# Reshaping an antibody against a HalOD1 domain

The antibody in this run covers a patch of helix and loop on a HalOD1 output domain-containing protein from an unclassified Halobaculum. The surface mixes charged arginines and aspartates with small and medium hydrophobic side chains. Structures and outcomes alike are computed rather than measured: each change in binding comes from how a structure prediction model rates the variant's interface.

The target sequence: MSQDATVVRTAGDDACRAVIDAVAAARGVRPIDLDTPLYEAVDPDALRALFPADGRPSATTVEFAWTDCLVTVADGGRVTVTRTGSR

The starting antibody Fv: VH: QVQLQESGPGLVKPSETLSLTCTVSGGLISTSIWSWIRQPPGKGLEWIGYISGNGNTKYNPSLKSRVTISVDTAKNQFSLNLNSVTAADTAVYYCAREQGDFDDSGHYILYIDVWGQGTPVTVSS VL: DIVMTQSPLSLPVTPGEPASMSCRSSQSLLYDGAYTYLDWYLQKPGQSPQLLIYLVSNRFSGVSDRFSGSGSGTNFTLKISRVEAEDVGVYYCMQAVRSPDTFGPGTKVDIK

Computed backbone of the complex, before any changes:
């Protein structure tokens, strides 16, 4: 049983940056200290194509694990992060 | 409101290890970046290092061979060990919180928002 | 290491008048094309440092609107529009773009 935190962040310009920022915030670290690159968890180009920077509403939801976090991207780029019990 | 308090001996002999503890109240230690910063008498501030929420550390290269920063989640504390001290390590030692937050535009903002009151440490034979 | 310099090192001021001080970095402080992690701290006599300005120009909660920050790249300025006696202390700039975090040497503001 480890800590579980949900970080909700509305996507701004770039869906990949939004995910990185949200995961860094959920883990309490600087973004530069995330030691596993995002591309190991999800195709960054696919993520950007599904959630373009203009923020248009989307029925699409993407969910993936990255580090000790479960990441959900929905609603035109809204990012939700839950820590899954590892550090 | 998060508050930080340094504790530890104020006098340490040369060549020994300086050990300080920072007690965090009003917040969870696991959710932030926790730093040690020192100020020699009459001088400016020097960053020592931090421990992040995932347990990773970063140290000032000038001190890296002698420094260990650690966290005790159960006690909501983080600690500094500085080995092989000399008179040059005489300083006021501060613990500090670096907090990230999202602004109204959704950008992740990082800044040091809470400092302990500081604890003076003298290294003297 | 990114070297931070500040000028002047000593700044005598008269209450009611404006004051200005500068901070310069040895490398650009722009992170990821978007953010400049340059912060300003005030250490009043006998106290711990306190945050004034983050990301070049954003006032921290509770900081008087008499304080303003500006700059870009390697050259930054902190201004006080009307100095008050409570503004006495040492003002430090700090970068958090590259490890290790580094502070400038400080500008000491005193009432003349």
């Amino acid at each position: 049983m480890s800590q579980d935190a949900t970080v909700v962040r509305t996507a701004g310009d770039d869906a990949c940056r939004a995910v990185i920022d949200a995961v860094a915030a959920a883990r309490g670290v600087r973004p530069i200290d995330l030691d596993t690159p995002l591309y190991e968890a999800v195709d960054p180009d696919a993520l950007r194509a599904l959630f373009p920077a203009d923020g248009r509403p989307s029925a699409t939801t993407v969910e993936f694990a990255w580090t000790d976090c479960l990441v959900t991207v929905a609603d035109g780029g809204r990012v939700t992060v839950t820590r899954t019990g590892s550090r | 409101q998060v508050q930080l308090q340094e504790s530890g001996p104020g006098l340490v002999k040369p060549s020994e290890t300086l050990s300080l503890t920072c007690t965090v109240s009003g917040g969870l230690i696991s959710t932030s970046i926790w730093s040690w910063i020192r100020q020699p008498p009459g001088k400016g501030l020097e960053w020592i290092g931090y421990i992040s929420g995932n347990g990773n550390t970063k140290y000032n290269p000038s001190l890296k061979s002698r420094v260990t920063i650690s966290v005790d989640t159960a006690k909501n504390q983080f600690s500094l060990n500085l080995n092989s001290v000399t008179a040059a390590d005489t300083a006021v030692y501060y613990c500090a919180r670096e907090q990230g937050d999202f602004d109204d535009s959704g950008h992740y903002i990082l800044y040091i928002d809470v400092w302990g009151q500081g604890t003076p440490v003298t290294v003297s034979s | 290491d990114i070297v931070m310099t500040q000028s002047p090192l000593s700044l005598p001021v008269t209450p009611g008048e404006p004051a200005s001080m500068s901070c310069r970095s040895s490398q650009s402080l722009l992170y990821d094309g978007a953010y400049t992690y340059l912060d300003w701290y005030l250490q009043k006599p006998g106290q711990s440092p306190q945050l004034l300005i983050y990301l070049v120009s954003n006032r921290f909660s509770g900081v008087s609107d008499r304080f303003s920050g500006s700059g870009s790249g390697t050259n930054f300025t902190l201004k006080i529009s009307r100095v008050e006696a409570e503004d006495v202390g040492v003002y430090y700039c700090m970068q958090a773009v590259r490890s290790p975090d580094t502070f400038g040497p400080g500008t000491k503001v005193d009432i003349k």

Residues are numbered sequentially along each chain. Every variant is built on, and compared with, the best design so far, called the template.

1. Heavy-chain L110Y scores above the starting design. In CDR-H3, the leucine rests against target R30, while the tyrosine reaches both R30 and P31. Aromatic rings sit well against arginine and proline, so the broader contact plausibly explains the gain. Nearby, light-chain D32 adds a backbone hydrogen bond to target R17, and heavy-chain Y108 loses touch with target A24. L110Y joins the template.

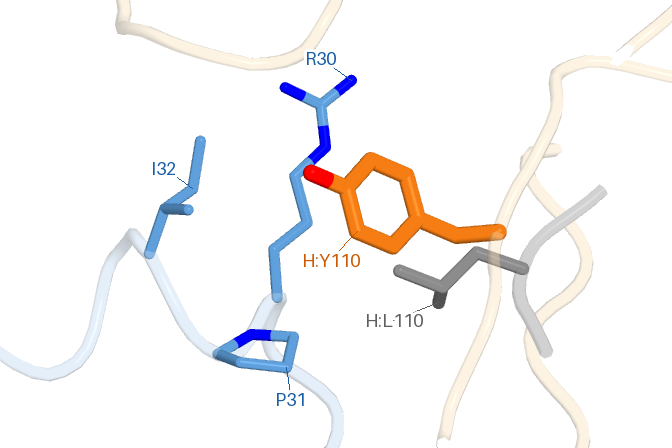
Heavy-chain L110Y beside target R30, P31 and I32, with the old side chain gray, the new one orange and the target's residues blue. Dashes in these pictures mark polar contacts in a single prediction; the text goes by what most predictions agree on, which may be fewer bonds.

2. With heavy-chain Y108F + light-chain Y31L, computed binding goes down sharply. In the template, Y108 of CDR-H3 lies across target D21, A25 and P31 and makes a backbone hydrogen bond to D21, while Y31 of CDR-L1 covers target P31 and I32. The variant gives up a hydroxyl at one site and a whole ring at the other. The model cannot place it reliably, leaving the cause open.

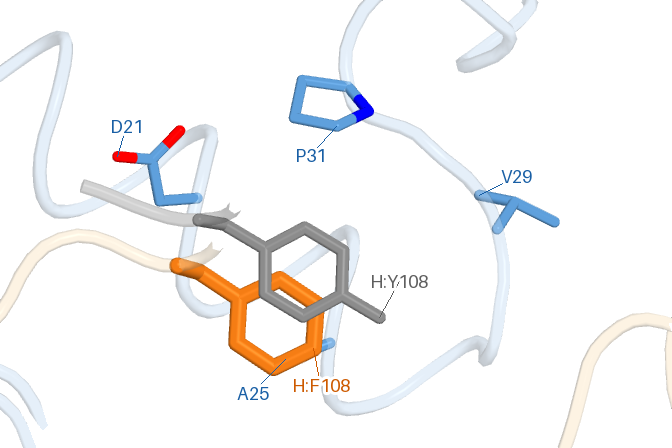
Heavy-chain Y108F with target D21, A25, V29 and P31.

3. Light-chain R98N + D101T scores below the template. Both positions are in CDR-L3, where R98 only grazes target I32 but D101 forms a salt bridge with target R30. Threonine cannot supply that negative charge, which is a likely cost. With two mutations and no trustworthy structure, though, this remains an inference.

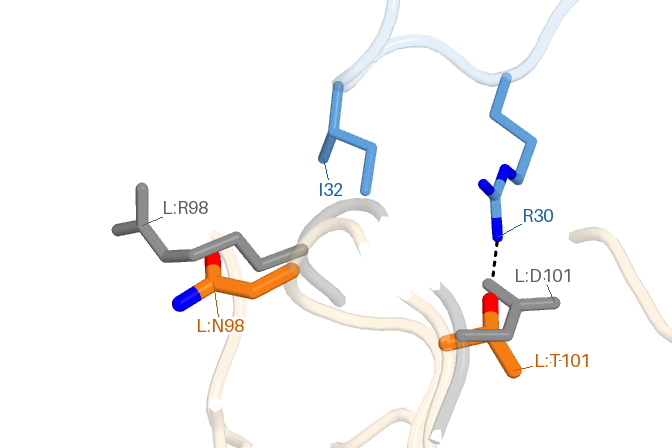
Light-chain R98N + D101T with target R30 and I32.

4. Computed binding goes down for light-chain R98H + S99F. The original CDR-L3 residues sit at the fringe of the interface, R98 near target I32 and S99 near I32 and D33. No dependable pose emerges with the two rings in place, and such faint original contacts do not explain the drop.

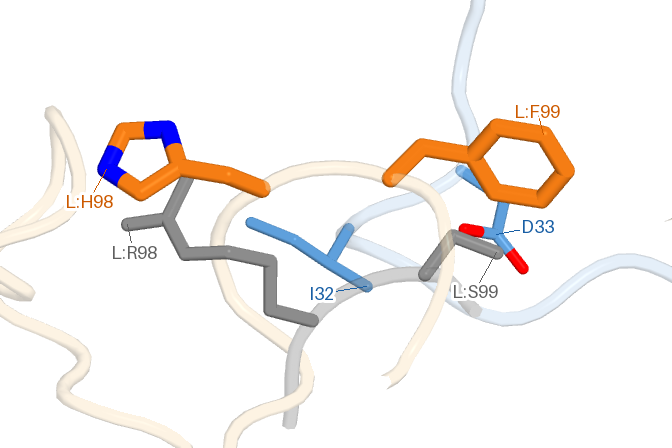
Light-chain R98H + S99F with target I32 and D33.

5. Heavy-chain F102Y + H107F lands far below the template. In CDR-H3, F102 nestles among target V7, R9, D21 and A25, and H107 leans on target R17 and hydrogen-bonds to it. An added hydroxyl might crowd the first site, and phenylalanine cannot keep the hydrogen bond at the second. The predicted complex is too uncertain to check either idea.

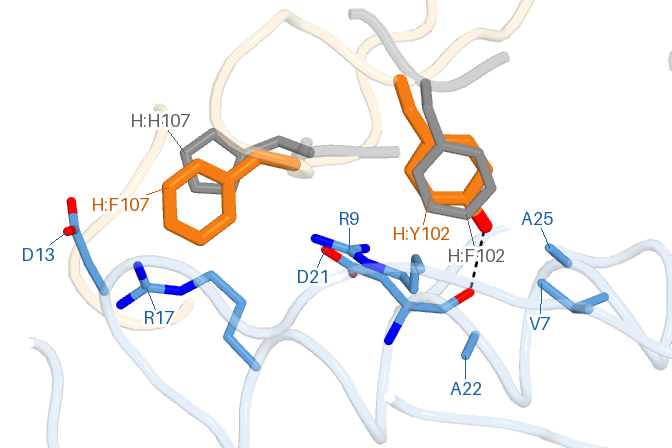
Heavy-chain F102Y + H107F with target residues including V7, R9, R17, D21 and A25.

6. Heavy-chain H107Y alone scores level with the template. Tyrosine still lies against target R17 but drops the histidine's hydrogen bond, and heavy-chain I33 slips away from target G28. That hydrogen bond therefore seems dispensable, which shifts suspicion in variant 5 toward F102Y without proving it. The template keeps H107.

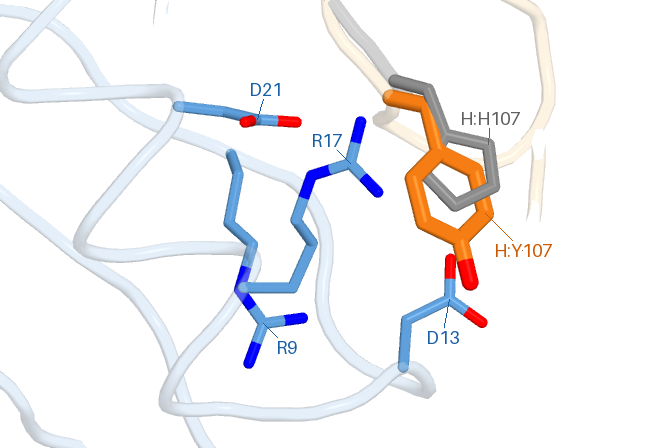
Heavy-chain H107Y with target R9, D13, R17 and D21.

7. Light-chain Y31V + S99Y leaves computed binding about where it was. Valine gives up the hold Y31 had on target P31 and I32, while the new tyrosine at 99 contacts target R30 and D33 and hydrogen-bonds to D33. Heavy-chain Y50 and K58 lose their packing against D33, among other shifts. Gains and losses may cancel, and neither mutation is kept.

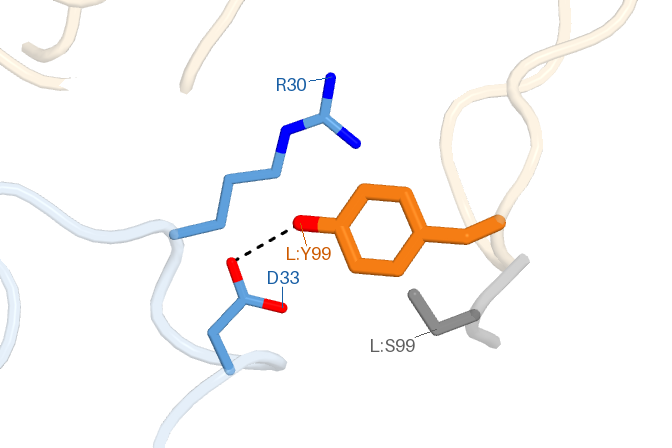
Light-chain S99Y with target R30 and D33.

8. For heavy-chain N56Q, the score is essentially unchanged. The CDR-H2 asparagine touches target V29, whereas the longer glutamine hydrogen-bonds to target D35 and the backbone of D33. Polar groups must shed water to form such bonds, which may be why the exchange brings no net benefit. N56 stays.

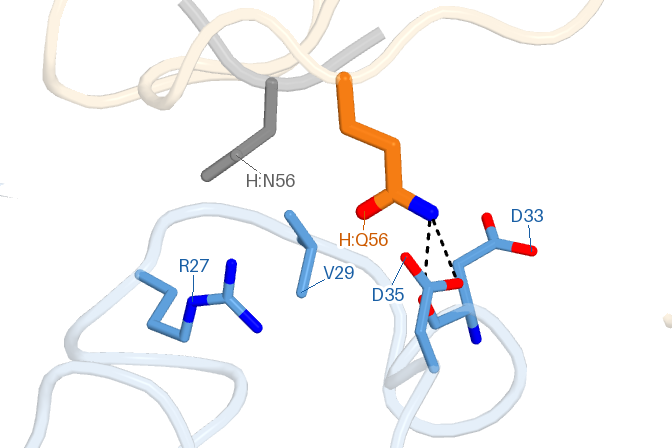
Heavy-chain N56Q with target R27, V29, D33 and D35.

9. Heavy-chain I33L + N56S also ties with the template. In CDR-H1, position 33 moves its contact from target G28 and V29 to R30, and serine at 56 trades V29 for a hydrogen bond to the backbone of target R27. Heavy-chain Y50 gains a bond to the R30 backbone, while light-chain D32 loses packing against target R17. This loop of the target seems to accept several arrangements, and the template stands.

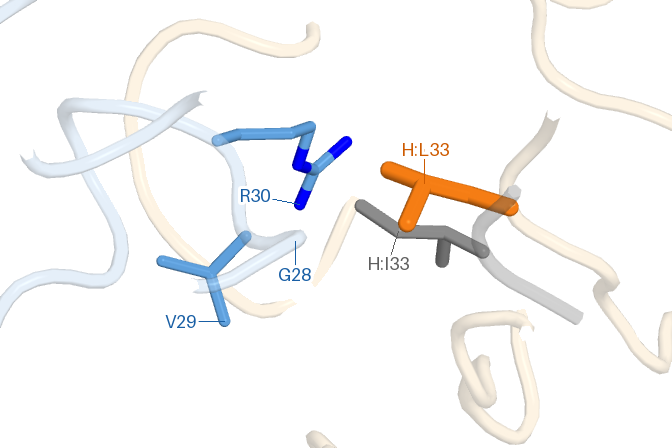
Heavy-chain I33L with target G28, V29 and R30.

10. Heavy-chain E98D + Y108L sends computed binding down. E98 in CDR-H3 contacts target R30 and forms a salt bridge with it, and aspartate keeps the charge but has less reach. Leucine at 108 removes the ring that spans target D21, A25 and P31. Either could hurt, and the model settles on no clear binding arrangement.

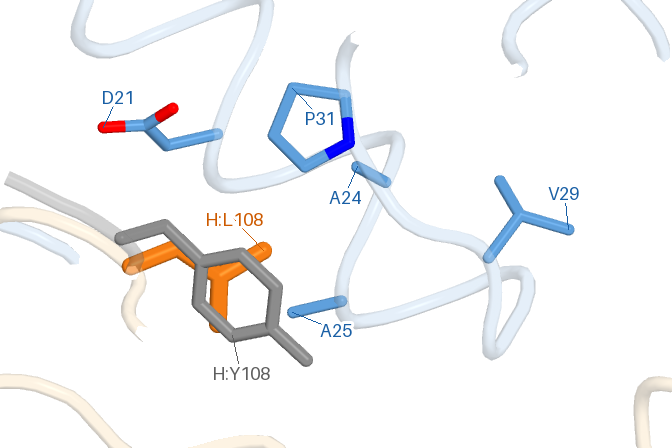
Heavy-chain Y108L with target D21, A24, A25, V29 and P31.

11. Light-chain Y35N + A96S scores far above the template. Y35 in CDR-L1 has no stable target contact in the template, but the smaller asparagine hydrogen-bonds to target R17. Position 96 in CDR-L3 only brushes target R30 and I32, before and after. Light-chain Y31 now meets R17 too, although light-chain D32 loses its backbone bond to R17 and sits near the like charge of target D14. A better fit around R17 is a plausible explanation, but neither mutation is tested alone. Both are carried forward.

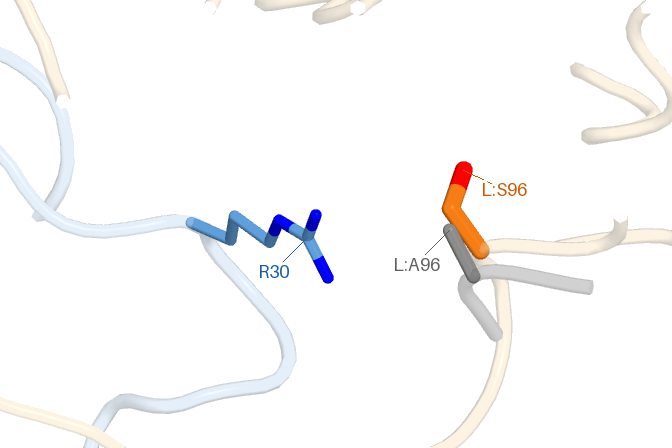
Light-chain A96S with target R30.

12. Computed binding goes up with heavy-chain N54I + light-chain R98Q. N54 in CDR-H2 merely skims target A26, R27 and R83, whereas isoleucine settles against R27, whose long carbon stem can suit a hydrophobic neighbor. Glutamine at 98 is as marginal to target I32 as arginine was, though it removes a positive charge near an arginine-rich surface. Either effect could contribute, and both mutations enter the template.

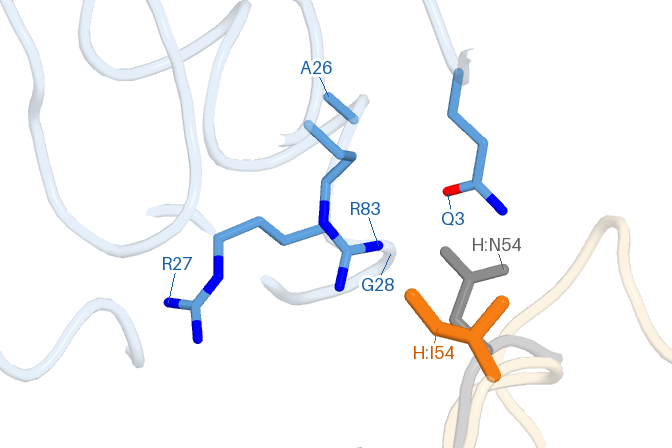
Heavy-chain N54I with target Q3, A26, R27, G28 and R83.

13. Light-chain D32F falls below the template. The CDR-L1 aspartate touches target R17 and forms a salt bridge with it. Phenylalanine keeps the contact and adds target I20, but the charge pair is gone, and heavy-chain Y108 loses contact with target A24. Extra hydrophobic surface apparently does not repay the lost salt bridge.

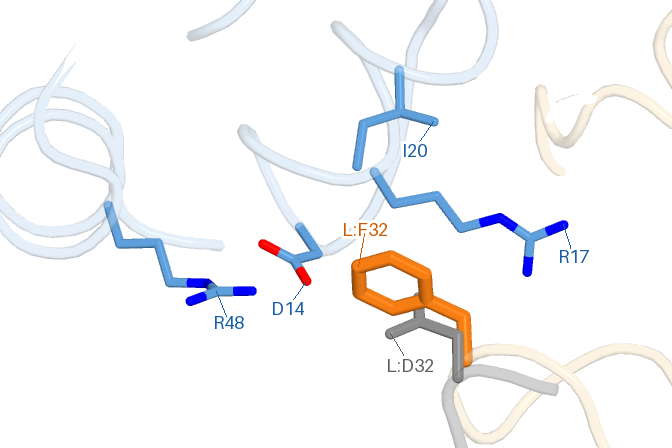
Light-chain D32F with target D14, R17, I20 and R48.

14. Heavy-chain Y110S + light-chain A34M brings a steep fall in computed binding. Where tyrosine covers target R30 and P31, serine hardly reaches R30. Methionine in CDR-L1 makes only glancing contact with target D13 and R17, little more than alanine did with R17, and light-chain N35 loses its hydrogen bond to R17. Losing the ring fits the lesson of variant 1, but the disturbance at R17 may share the blame.

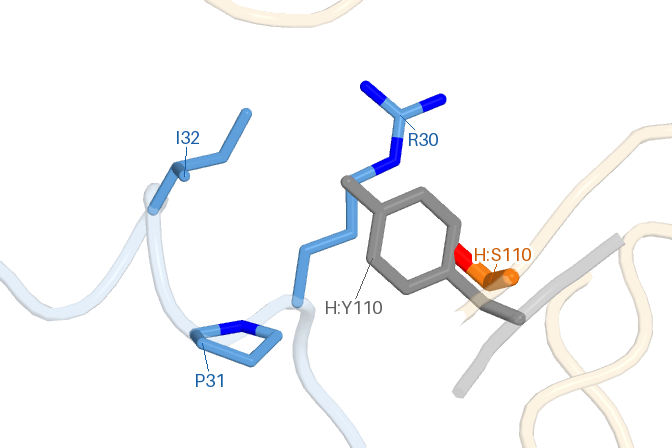
Heavy-chain Y110S with target R30, P31 and I32.

15. Heavy-chain Y50V + light-chain D101N scores far below the template. Y50 in CDR-H2 lies against target R30 and D33 and hydrogen-bonds to D33, while valine is only just in range of them. Asparagine at 101 reduces the salt bridge with R30 to a hydrogen bond. Both mutations thin out the contacts around the same arginine, and their effects cannot be separated.

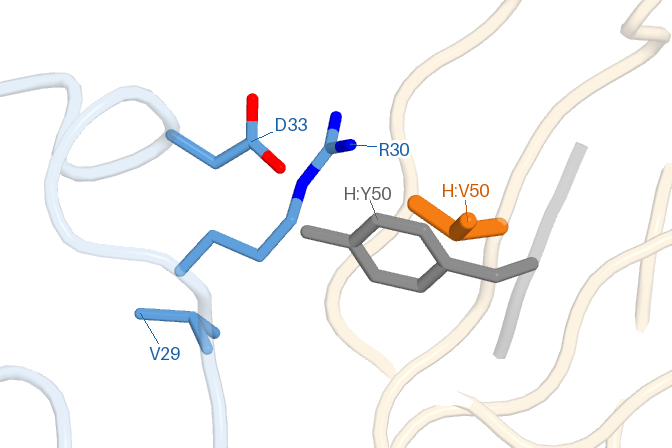
Heavy-chain Y50V with target V29, R30 and D33.

The best design is variant 12, which carries heavy-chain N54I + L110Y and light-chain Y35N + A96S + R98Q. It scores far above the start, and its predicted interface is moderately confident.

Its sequence: VH: QVQLQESGPGLVKPSETLSLTCTVSGGLISTSIWSWIRQPPGKGLEWIGYISGIGNTKYNPSLKSRVTISVDTAKNQFSLNLNSVTAADTAVYYCAREQGDFDDSGHYIYYIDVWGQGTPVTVSS VL: DIVMTQSPLSLPVTPGEPASMSCRSSQSLLYDGANTYLDWYLQKPGQSPQLLIYLVSNRFSGVSDRFSGSGSGTNFTLKISRVEAEDVGVYYCMQSVQSPDTFGPGTKVDIK

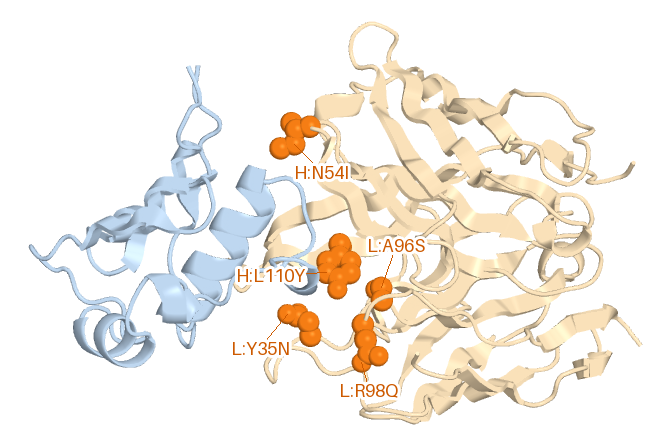
The whole final complex, with the target pale blue, the binder pale orange and side chains that differ from the start shown as orange spheres.

The predictions favor a binder organized around two target arginines. For R30, they favor acids at heavy-chain 98 and light-chain 101, flanked by tyrosines at heavy-chain 110, which also covers target P31, and heavy-chain 50, which bonds to target D33. For R17, they favor an aspartate at light-chain 32 and, with the caveat that it arrived in a pair, an asparagine at light-chain 35. Heavy-chain 107 takes histidine or tyrosine.

Heavy-chain F102 and Y108 cover the target helix around D21 and A25 and look worth keeping, and a hydrophobic residue at heavy-chain 54 may help against target R27. Heavy-chain 33 and 56 appear flexible. The changes to avoid, by these predictions, are neutralizing the acids that face the arginines and shrinking the heavy-chain tyrosines, though much of that evidence comes from paired mutations.